Mutating a minibinder against a rubredoxin-like protein

The target is a rubredoxin-like domain-containing protein from Planctomycetota.

Target sequence: MTSWKCSSCGYQYDAKEPDEKCPSCGKECEFVDVTNYVPKMDRTGRECKCEICGTEVRITQEGGGFLKCCDQLMVLK

Starting binder: SNSEEEENYRRDARNQIKNLREGIKWIKKADPKKKRLIESIIEQSRGYIDDLEDLAEKISGDLKKEVLKTVKEGEEAIKEGEAKLAS

This is the structural model for those sequences.
């Protein structure tokens, strides 16, 4: 599934192929592929360790942020 | 909707800027003896930079400028962290 943006009015929609006419403004325009960004950073399944207290955790769902323990960043193993 | 999708890109960019800034802060204050910590922050900061470079192509205006500036700052901080690893 691809996200398309109308070069004339900026309307975006999802389809396998772009229409020849924009559904919003009705003009024949070029559609630009603007498919959603897929994060490259994915730490799912990686473990983190606090080097102060020894707590270990596993990231089960990527949330993006650094993890902290004992007022210090955890080390990504 | 299309406007909803672009707002998702912008939200992601703001979140990743926050994450990269945290990495920059910790690299700059890190004790050079804590090599594993520094290595971990560099690895994650490179990931944030890669994501921000892609997001910059999806957004415009002042936020795009802020993203590109922060990426440059992150690259400079990583060089500082690498110097600490070598010391």
């Amino acid at each position: 599934m691809t996200s398309w943006k109308c070069s004339s009015c900026g309307y975006q929609y999802d389809a396998k192929e772009p229409d020849e006419k924009c559904p919003s403004c009705g003009k024949e325009c070029e559609f630009v592929d603007v498919t959603n960004y897929v994060p490259k950073m994915d730490r799912t399944g990686r473990e983190c360790k606090c080097e102060i207290c020894g707590t270990e955790v596993r990231i089960t769902q990527e949330g993006g942020g650094f993890l902290k323990c004992c007022d210090q960043l955890m080390v990504l193993k | 909707s299309n406007s909803e999708e672009e707002e998702n890109y912008r939200r992601d960019a703001r979140n990743q800027i926050k994450n990269l800034r945290e990495g920059i802060k910790w690299i700059k204050k890190a004790d050079p003896k804590k090599k594993r910590l520094i290595e971990s922050i560099i690895e994650q900061s490179r990931g944030y930079i890669d994501d921000l470079e892609d997001l910059a192509e999806k957004i415009s205006g002042d936020l795009k400028k802020e993203v590109l500036k922060t990426v440059k700052e992150g690259e400079e901080a990583i060089k500082e962290g690498e110097a600490k690893l070598a010391s």

All structures and mutation effects described here are computed predictions, not measurements.

The first step, introducing E5S+K58L into the binder, raises its predicted affinity for the target. On helix 2, K58 only grazes the target's Y37, whereas leucine rests against both N36 and Y37. On helix 1, S5 comes just within reach of target D33, which also gains a hydrogen bond from binder N8. A nonpolar side chain beside an aromatic ring is a plausible benefit, though the two mutations can't be separated. This design becomes the incumbent, the best so far and the base for the next step.

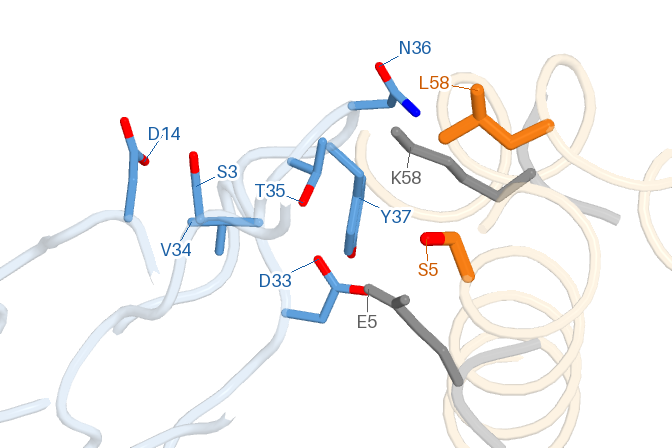
K58L and E5S near target D33, N36 and Y37, with old side chains gray, new ones orange and target residues blue. These views use one predicted model apiece and draw its polar contacts as dashes; the text counts only contacts that most of the models share.

Predicted binding with N8H+I41Y worsens. Histidine gives up the hydrogen bond to target D33. On helix 2, I41 sits against target F66 and L73, while tyrosine keeps L73 and bonds to its backbone but loses F66. The larger ring may fit this hydrophobic patch poorly. The incumbent stays.

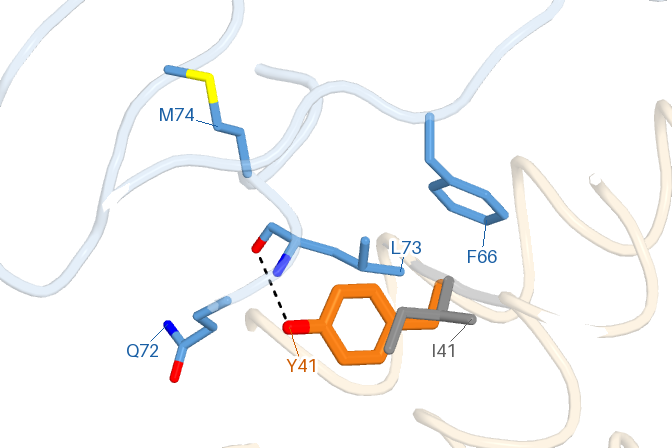
I41Y with target F66, Q72, L73 and M74.

Modelled binding of the target deteriorates after E43D+L58E. Aspartate, one carbon shorter than glutamate, no longer makes the salt bridge to target R46, and E58 loses leucine's contacts with target N36 and Y37. Either loss could be responsible, and neither mutation is kept.

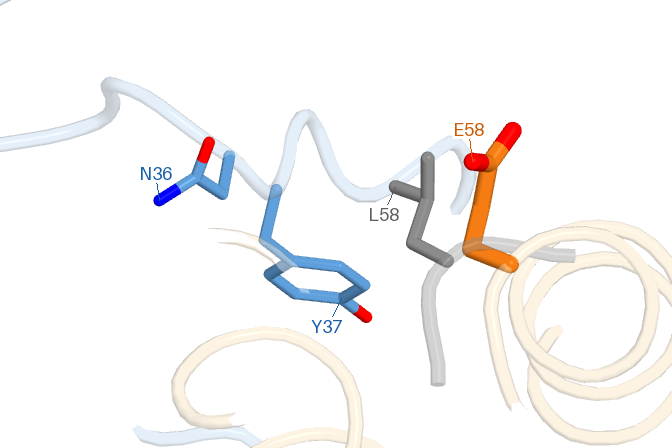
L58E beside target N36 and Y37.

There is reason to expect that D51H+L55F makes binding weaker. D51, on helix 2, lies against target Y37, P39 and K40 and hydrogen bonds to the backbone of K40 and M41. A small carboxylate is well suited to accepting bonds from backbone NH groups, and histidine retains only the P39 contact. F55 meets target Y37 as leucine does, so suspicion falls mainly on position 51. The pair is dropped.

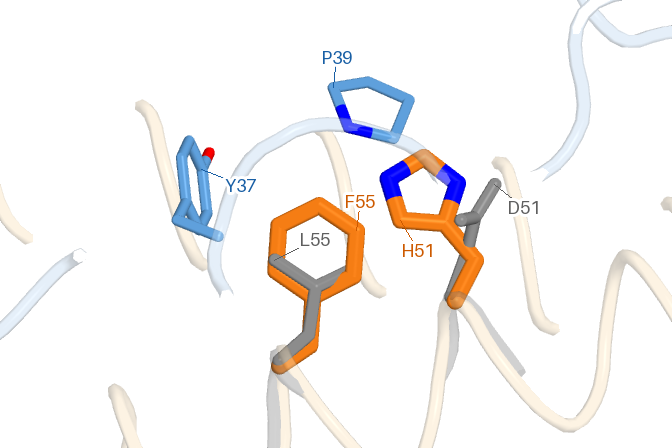
D51H and L55F near target Y37 and P39, with the old binder laid onto the new pose.

The predicted outcome of L37V+D51E is a large loss of binding. Binder L37, on helix 2, touches target Q72, L73 and V75, while the shorter valine only brushes E51 and V75. Glutamate at binder position 51 keeps the charge and the backbone bond to target M41, but loses the one to K40. Length seems to matter even when chemistry is conserved, and the incumbent stands.

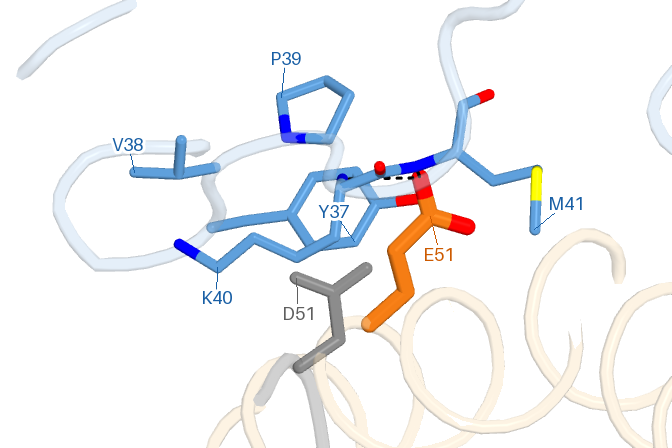
D51E along the target stretch from Y37 to M41.

Introducing S45P sharply lowers the binder's predicted affinity. Proline makes fuller contact with target F66 than serine does, but binder I41 loses its own contact with that ring. Proline lacks the backbone NH that a helix needs, so strain in the middle of helix 2 is a likely cause. Serine stays.

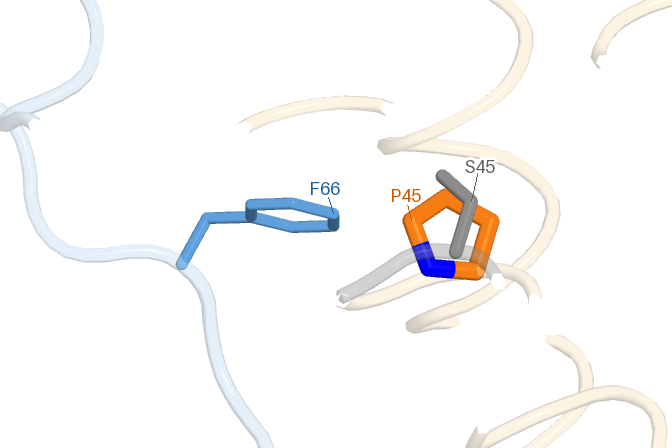
S45P next to target F66.

Computed binding with E73Q holds. This position is on helix 3, where neither glutamate nor glutamine has a lasting contact with the target, so removing the charge apparently matters little. The incumbent is unchanged.

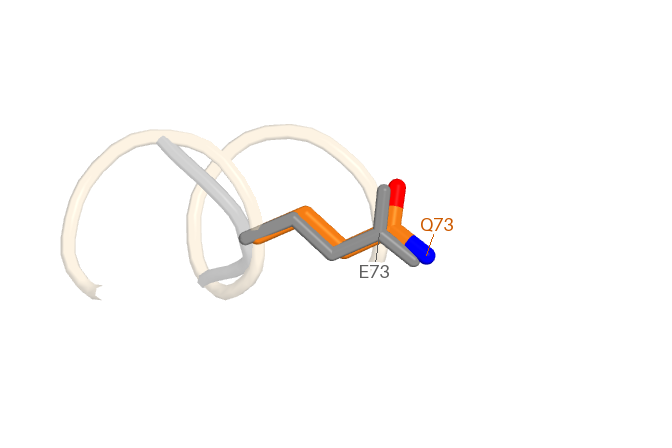
E73Q, with no target residue close enough to draw.

After Y9R+I41S, predicted binding deteriorates. Y9, on helix 1, lies against target N36 and Y37 and hydrogen bonds to N36. Arginine bonds instead to target Q12 and the V34 backbone. Serine at 41 loses target F66 and scarcely reaches L73. Both replacements tried for I41 give up F66, which suggests that contact is valuable, though neither comes alone. The pair is discarded.

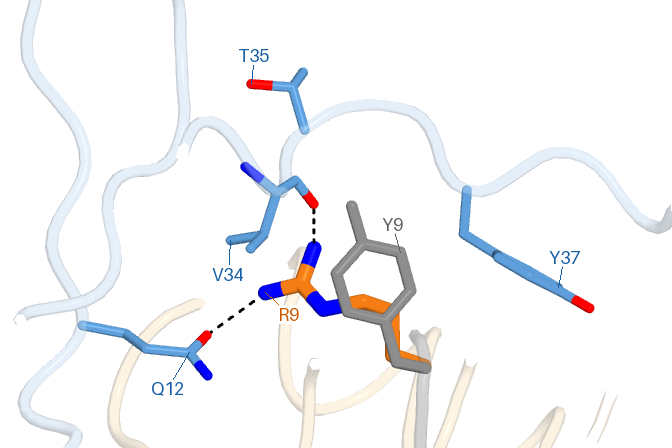
Y9R near target Q12, V34, T35 and Y37, with the old binder laid onto the new pose.

There is reason to expect that D12H+Q16M makes binding stronger. Both original helix 1 residues only skim the target. Now H12 settles against target Y37 and P39, and M16 against P39 too. A ring and a flexible nonpolar chain probably cover these two cyclic side chains better than aspartate and glutamine can. Nearby bonds rearrange as well: binder N8 trades target D33 for N36, Y9 loses its bonds to N36, and N2 and S5 bond to target D14 and S3, respectively. The pair shares the credit and joins the incumbent.

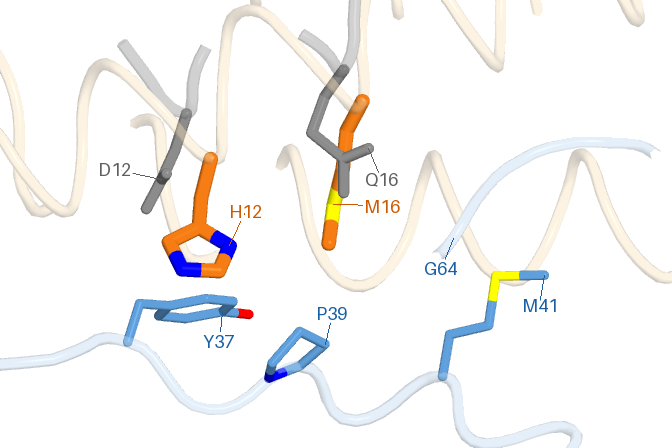
D12H and Q16M with target Y37, P39, M41 and G64.

The outcome of N19Q+D51S is a large predicted loss of binding. On helix 1, glutamine exchanges asparagine's hydrogen bond to the target G64 backbone for one to the F66 backbone. Serine at 51 still bonds to target Y37 and the K40 backbone, but loses the M41 bond and aspartate's snug fit along the loop. The new contacts apparently don't compensate, and both mutations are dropped.

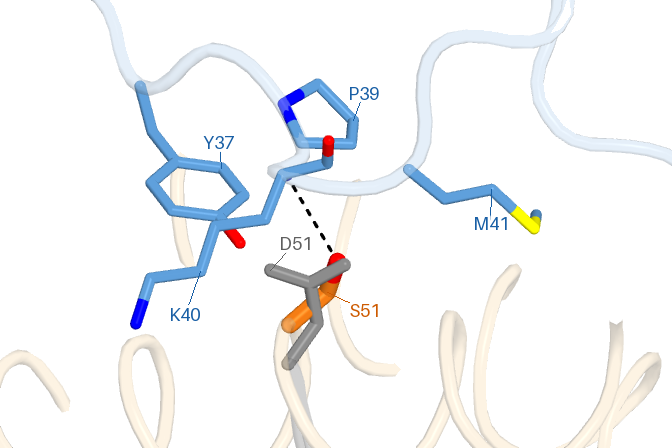
D51S beside target Y37, P39, K40 and M41.

Introducing N8F+Q44L greatly lowers the modelled affinity. Phenylalanine touches target V32 and V34 but cannot make N8's hydrogen bonds to N36 and the Y37 backbone. On helix 2, leucine keeps Q44's contacts with target R43, F66 and L76, while losing M41 and the hydrogen bond to R43. At least one of these amides seems to be needed for its polar tip. The incumbent keeps both.

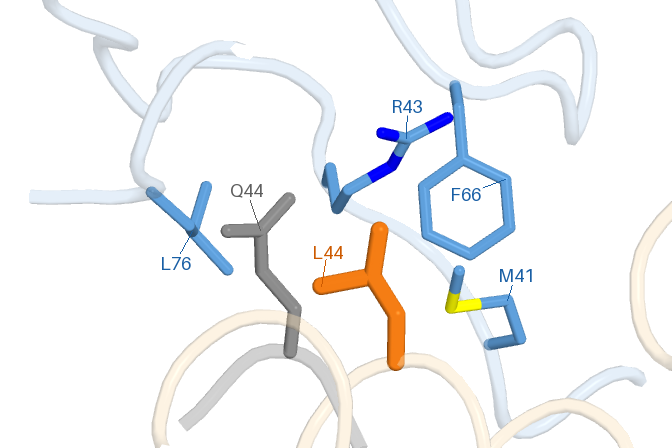
Q44L among target M41, R43, F66 and L76.

Binding with W26F+Y48I is predicted to worsen. On helix 1, phenylalanine keeps tryptophan's contacts with target Q72 and L73 and swaps D71 for K68. On helix 2, isoleucine still meets target M41 and F66, but it has no hydroxyl to replace Y48's hydrogen bond to the G64 backbone. That bond may be part of the cost, and the pair is set aside.

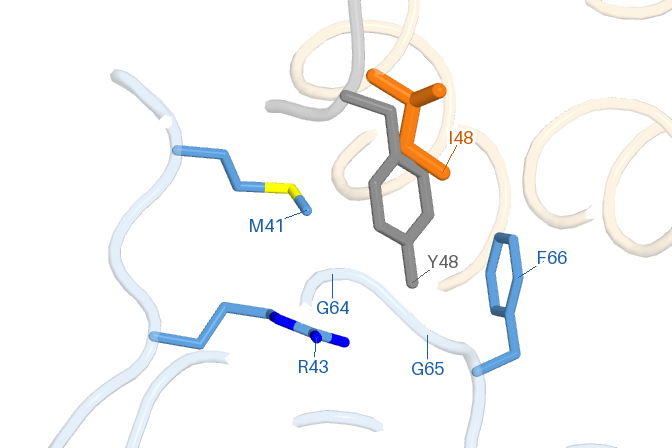
Y48I near target M41, G64, G65 and F66.

Modelled binding remains comparable after R36L. Arginine and leucine at this helix 2 position both make only glancing contact with target E51 and V75, probably too little for charge or hydrophobicity to count. The incumbent retains arginine.

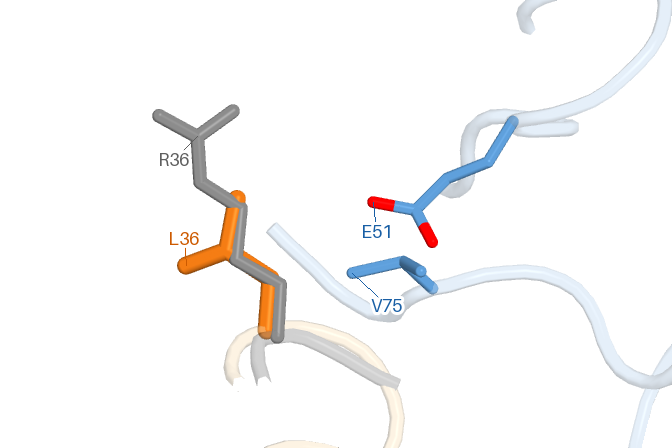
R36L near target E51 and V75.

There is reason to expect that Y48S makes binding weaker. Serine loses target F66 and G64, including the backbone bond, and only just reaches M41. This mutation comes alone, so it shows directly that the prediction prefers tyrosine to serine. Together with the isoleucine result, it suggests a need for both bulk and a far-reaching hydroxyl. Y48 stays.

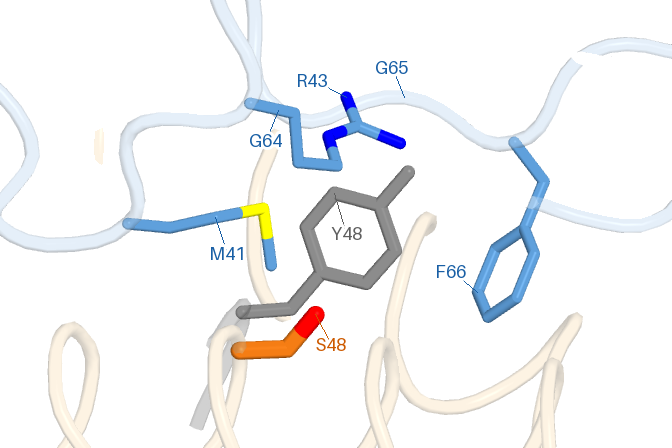
Y48S near target M41, G64, G65 and F66.

The predicted outcome of E73Q, now on the incumbent carrying H12 and M16, is no real change in binding. The helix 3 residue again stays clear of the target in either form, and the mutation is not adopted.

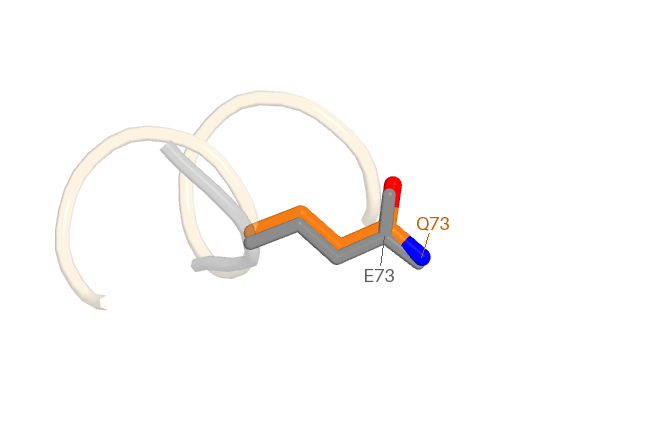
E73Q, with no target residue in drawing range.

Introducing D51S+L55S lowers the predicted affinity steeply. This time S51 makes no hydrogen bonds to the target and only brushes P39 and K40, while S55 loses leucine's contact with target Y37. Two small polar side chains probably leave much of this loop uncovered. The incumbent remains.

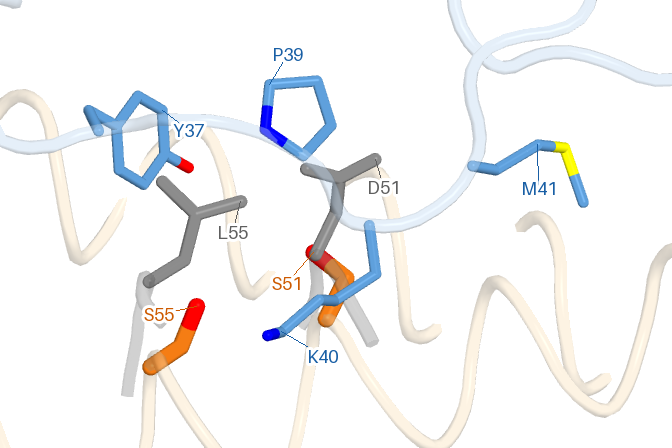
D51S and L55S facing target Y37, P39, K40 and M41.

Computed binding with G47V improves. Glycine, on helix 2, has no side chain and hardly reaches target M41, whereas valine nestles against both K40 and M41. It likely fills empty space with nonpolar surface, and replacing a flexible glycine may also steady the helix. The gain comes even though binder K34 and L37 lose touch with target Q72 and Y9 loses a bond to target Q12. G47V enters the incumbent.

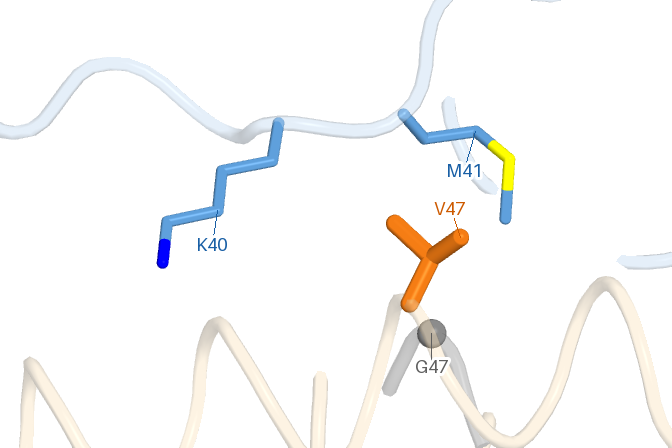
G47V against target K40 and M41.

Predicted binding remains comparable after R36L+E73Q. As when each is tried alone, L36 stays at the fringe of target E51 and V75, and Q73 stays away from the interface. Neither is carried forward.

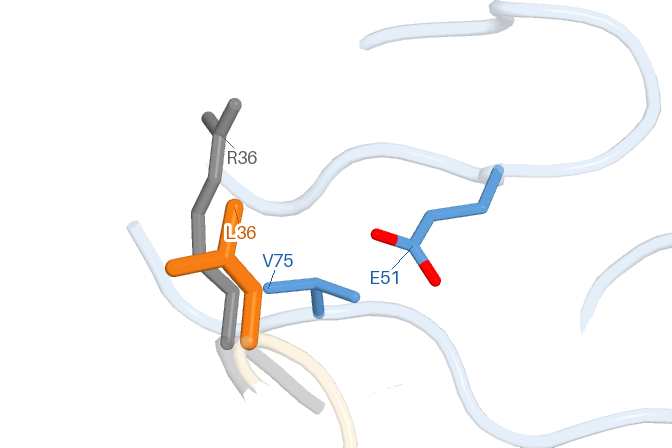
R36L beside target E51 and V75.

There is reason to expect that N2L makes binding neither stronger nor weaker. N2, in the binder's N-terminal loop, hydrogen bonds to target S3 and D14, and leucine has no persistent contact at all. The contacts don't explain why this loss costs so little, although bonds made by an exposed chain end may be worth little. The incumbent keeps N2.

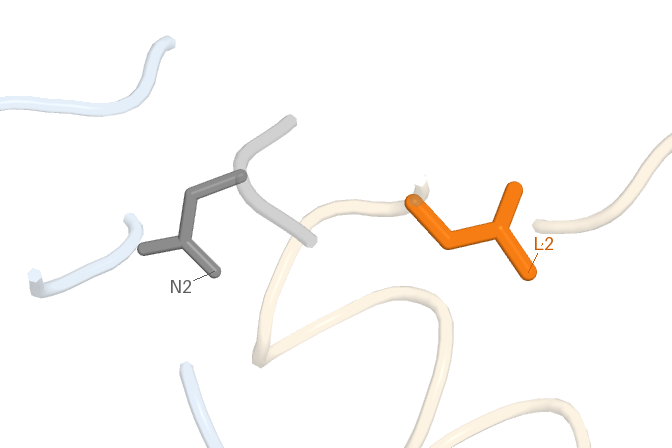
N2L with the old binder laid onto the new pose and no target residue close enough to draw.

The best design overall carries E5S+D12H+Q16M+G47V+K58L. It is predicted to bind far better than the starting binder, and its modelled interface is a confident one.

Final binder: SNSESEENYRRHARNMIKNLREGIKWIKKADPKKKRLIESIIEQSRVYIDDLEDLAELISGDLKKEVLKTVKEGEEAIKEGEAKLAS

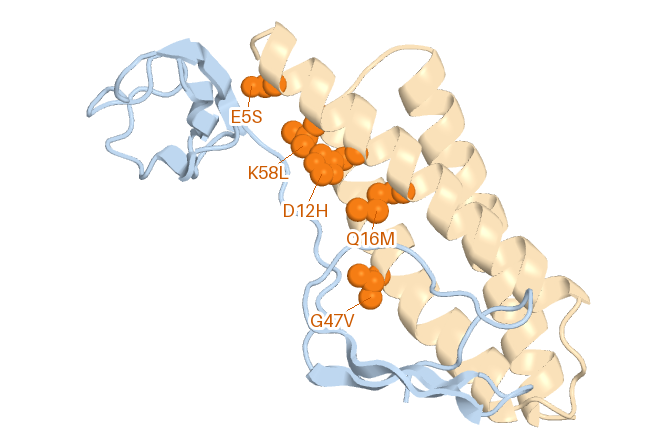
The final complex, with the target pale blue, the binder pale orange and the side chains that differ from the start as orange spheres.

The predictions favor a binder that covers the target's loop from N36 to M41, where every improving step adds contact. That means a ring such as histidine at binder position 12, nonpolar side chains at 16, 55 and 58 around target P39 and Y37, and valine at 47 against target K40 and M41. Within this cover, aspartate at 51 bonds to the loop's backbone. Every design that replaces it fares worse, though each also carries a second mutation.

Around target G64, F66 and L73, the predictions favor tyrosine at binder position 48 and, on the evidence of paired mutations, aliphatic side chains the size of L37 and I41, with W26 alongside. The same kind of evidence supports keeping the binder's polar contacts: N8 with target N36, N19 with G64, E43 with R46 and Q44 with R43.

The changes to avoid are proline within helix 2, shrinking side chains that cover the target, and trading hydrogen-bonding groups for hydrophobic ones at the heart of the interface. The mutations tried at binder positions 2, 36 and 73 make little predicted difference.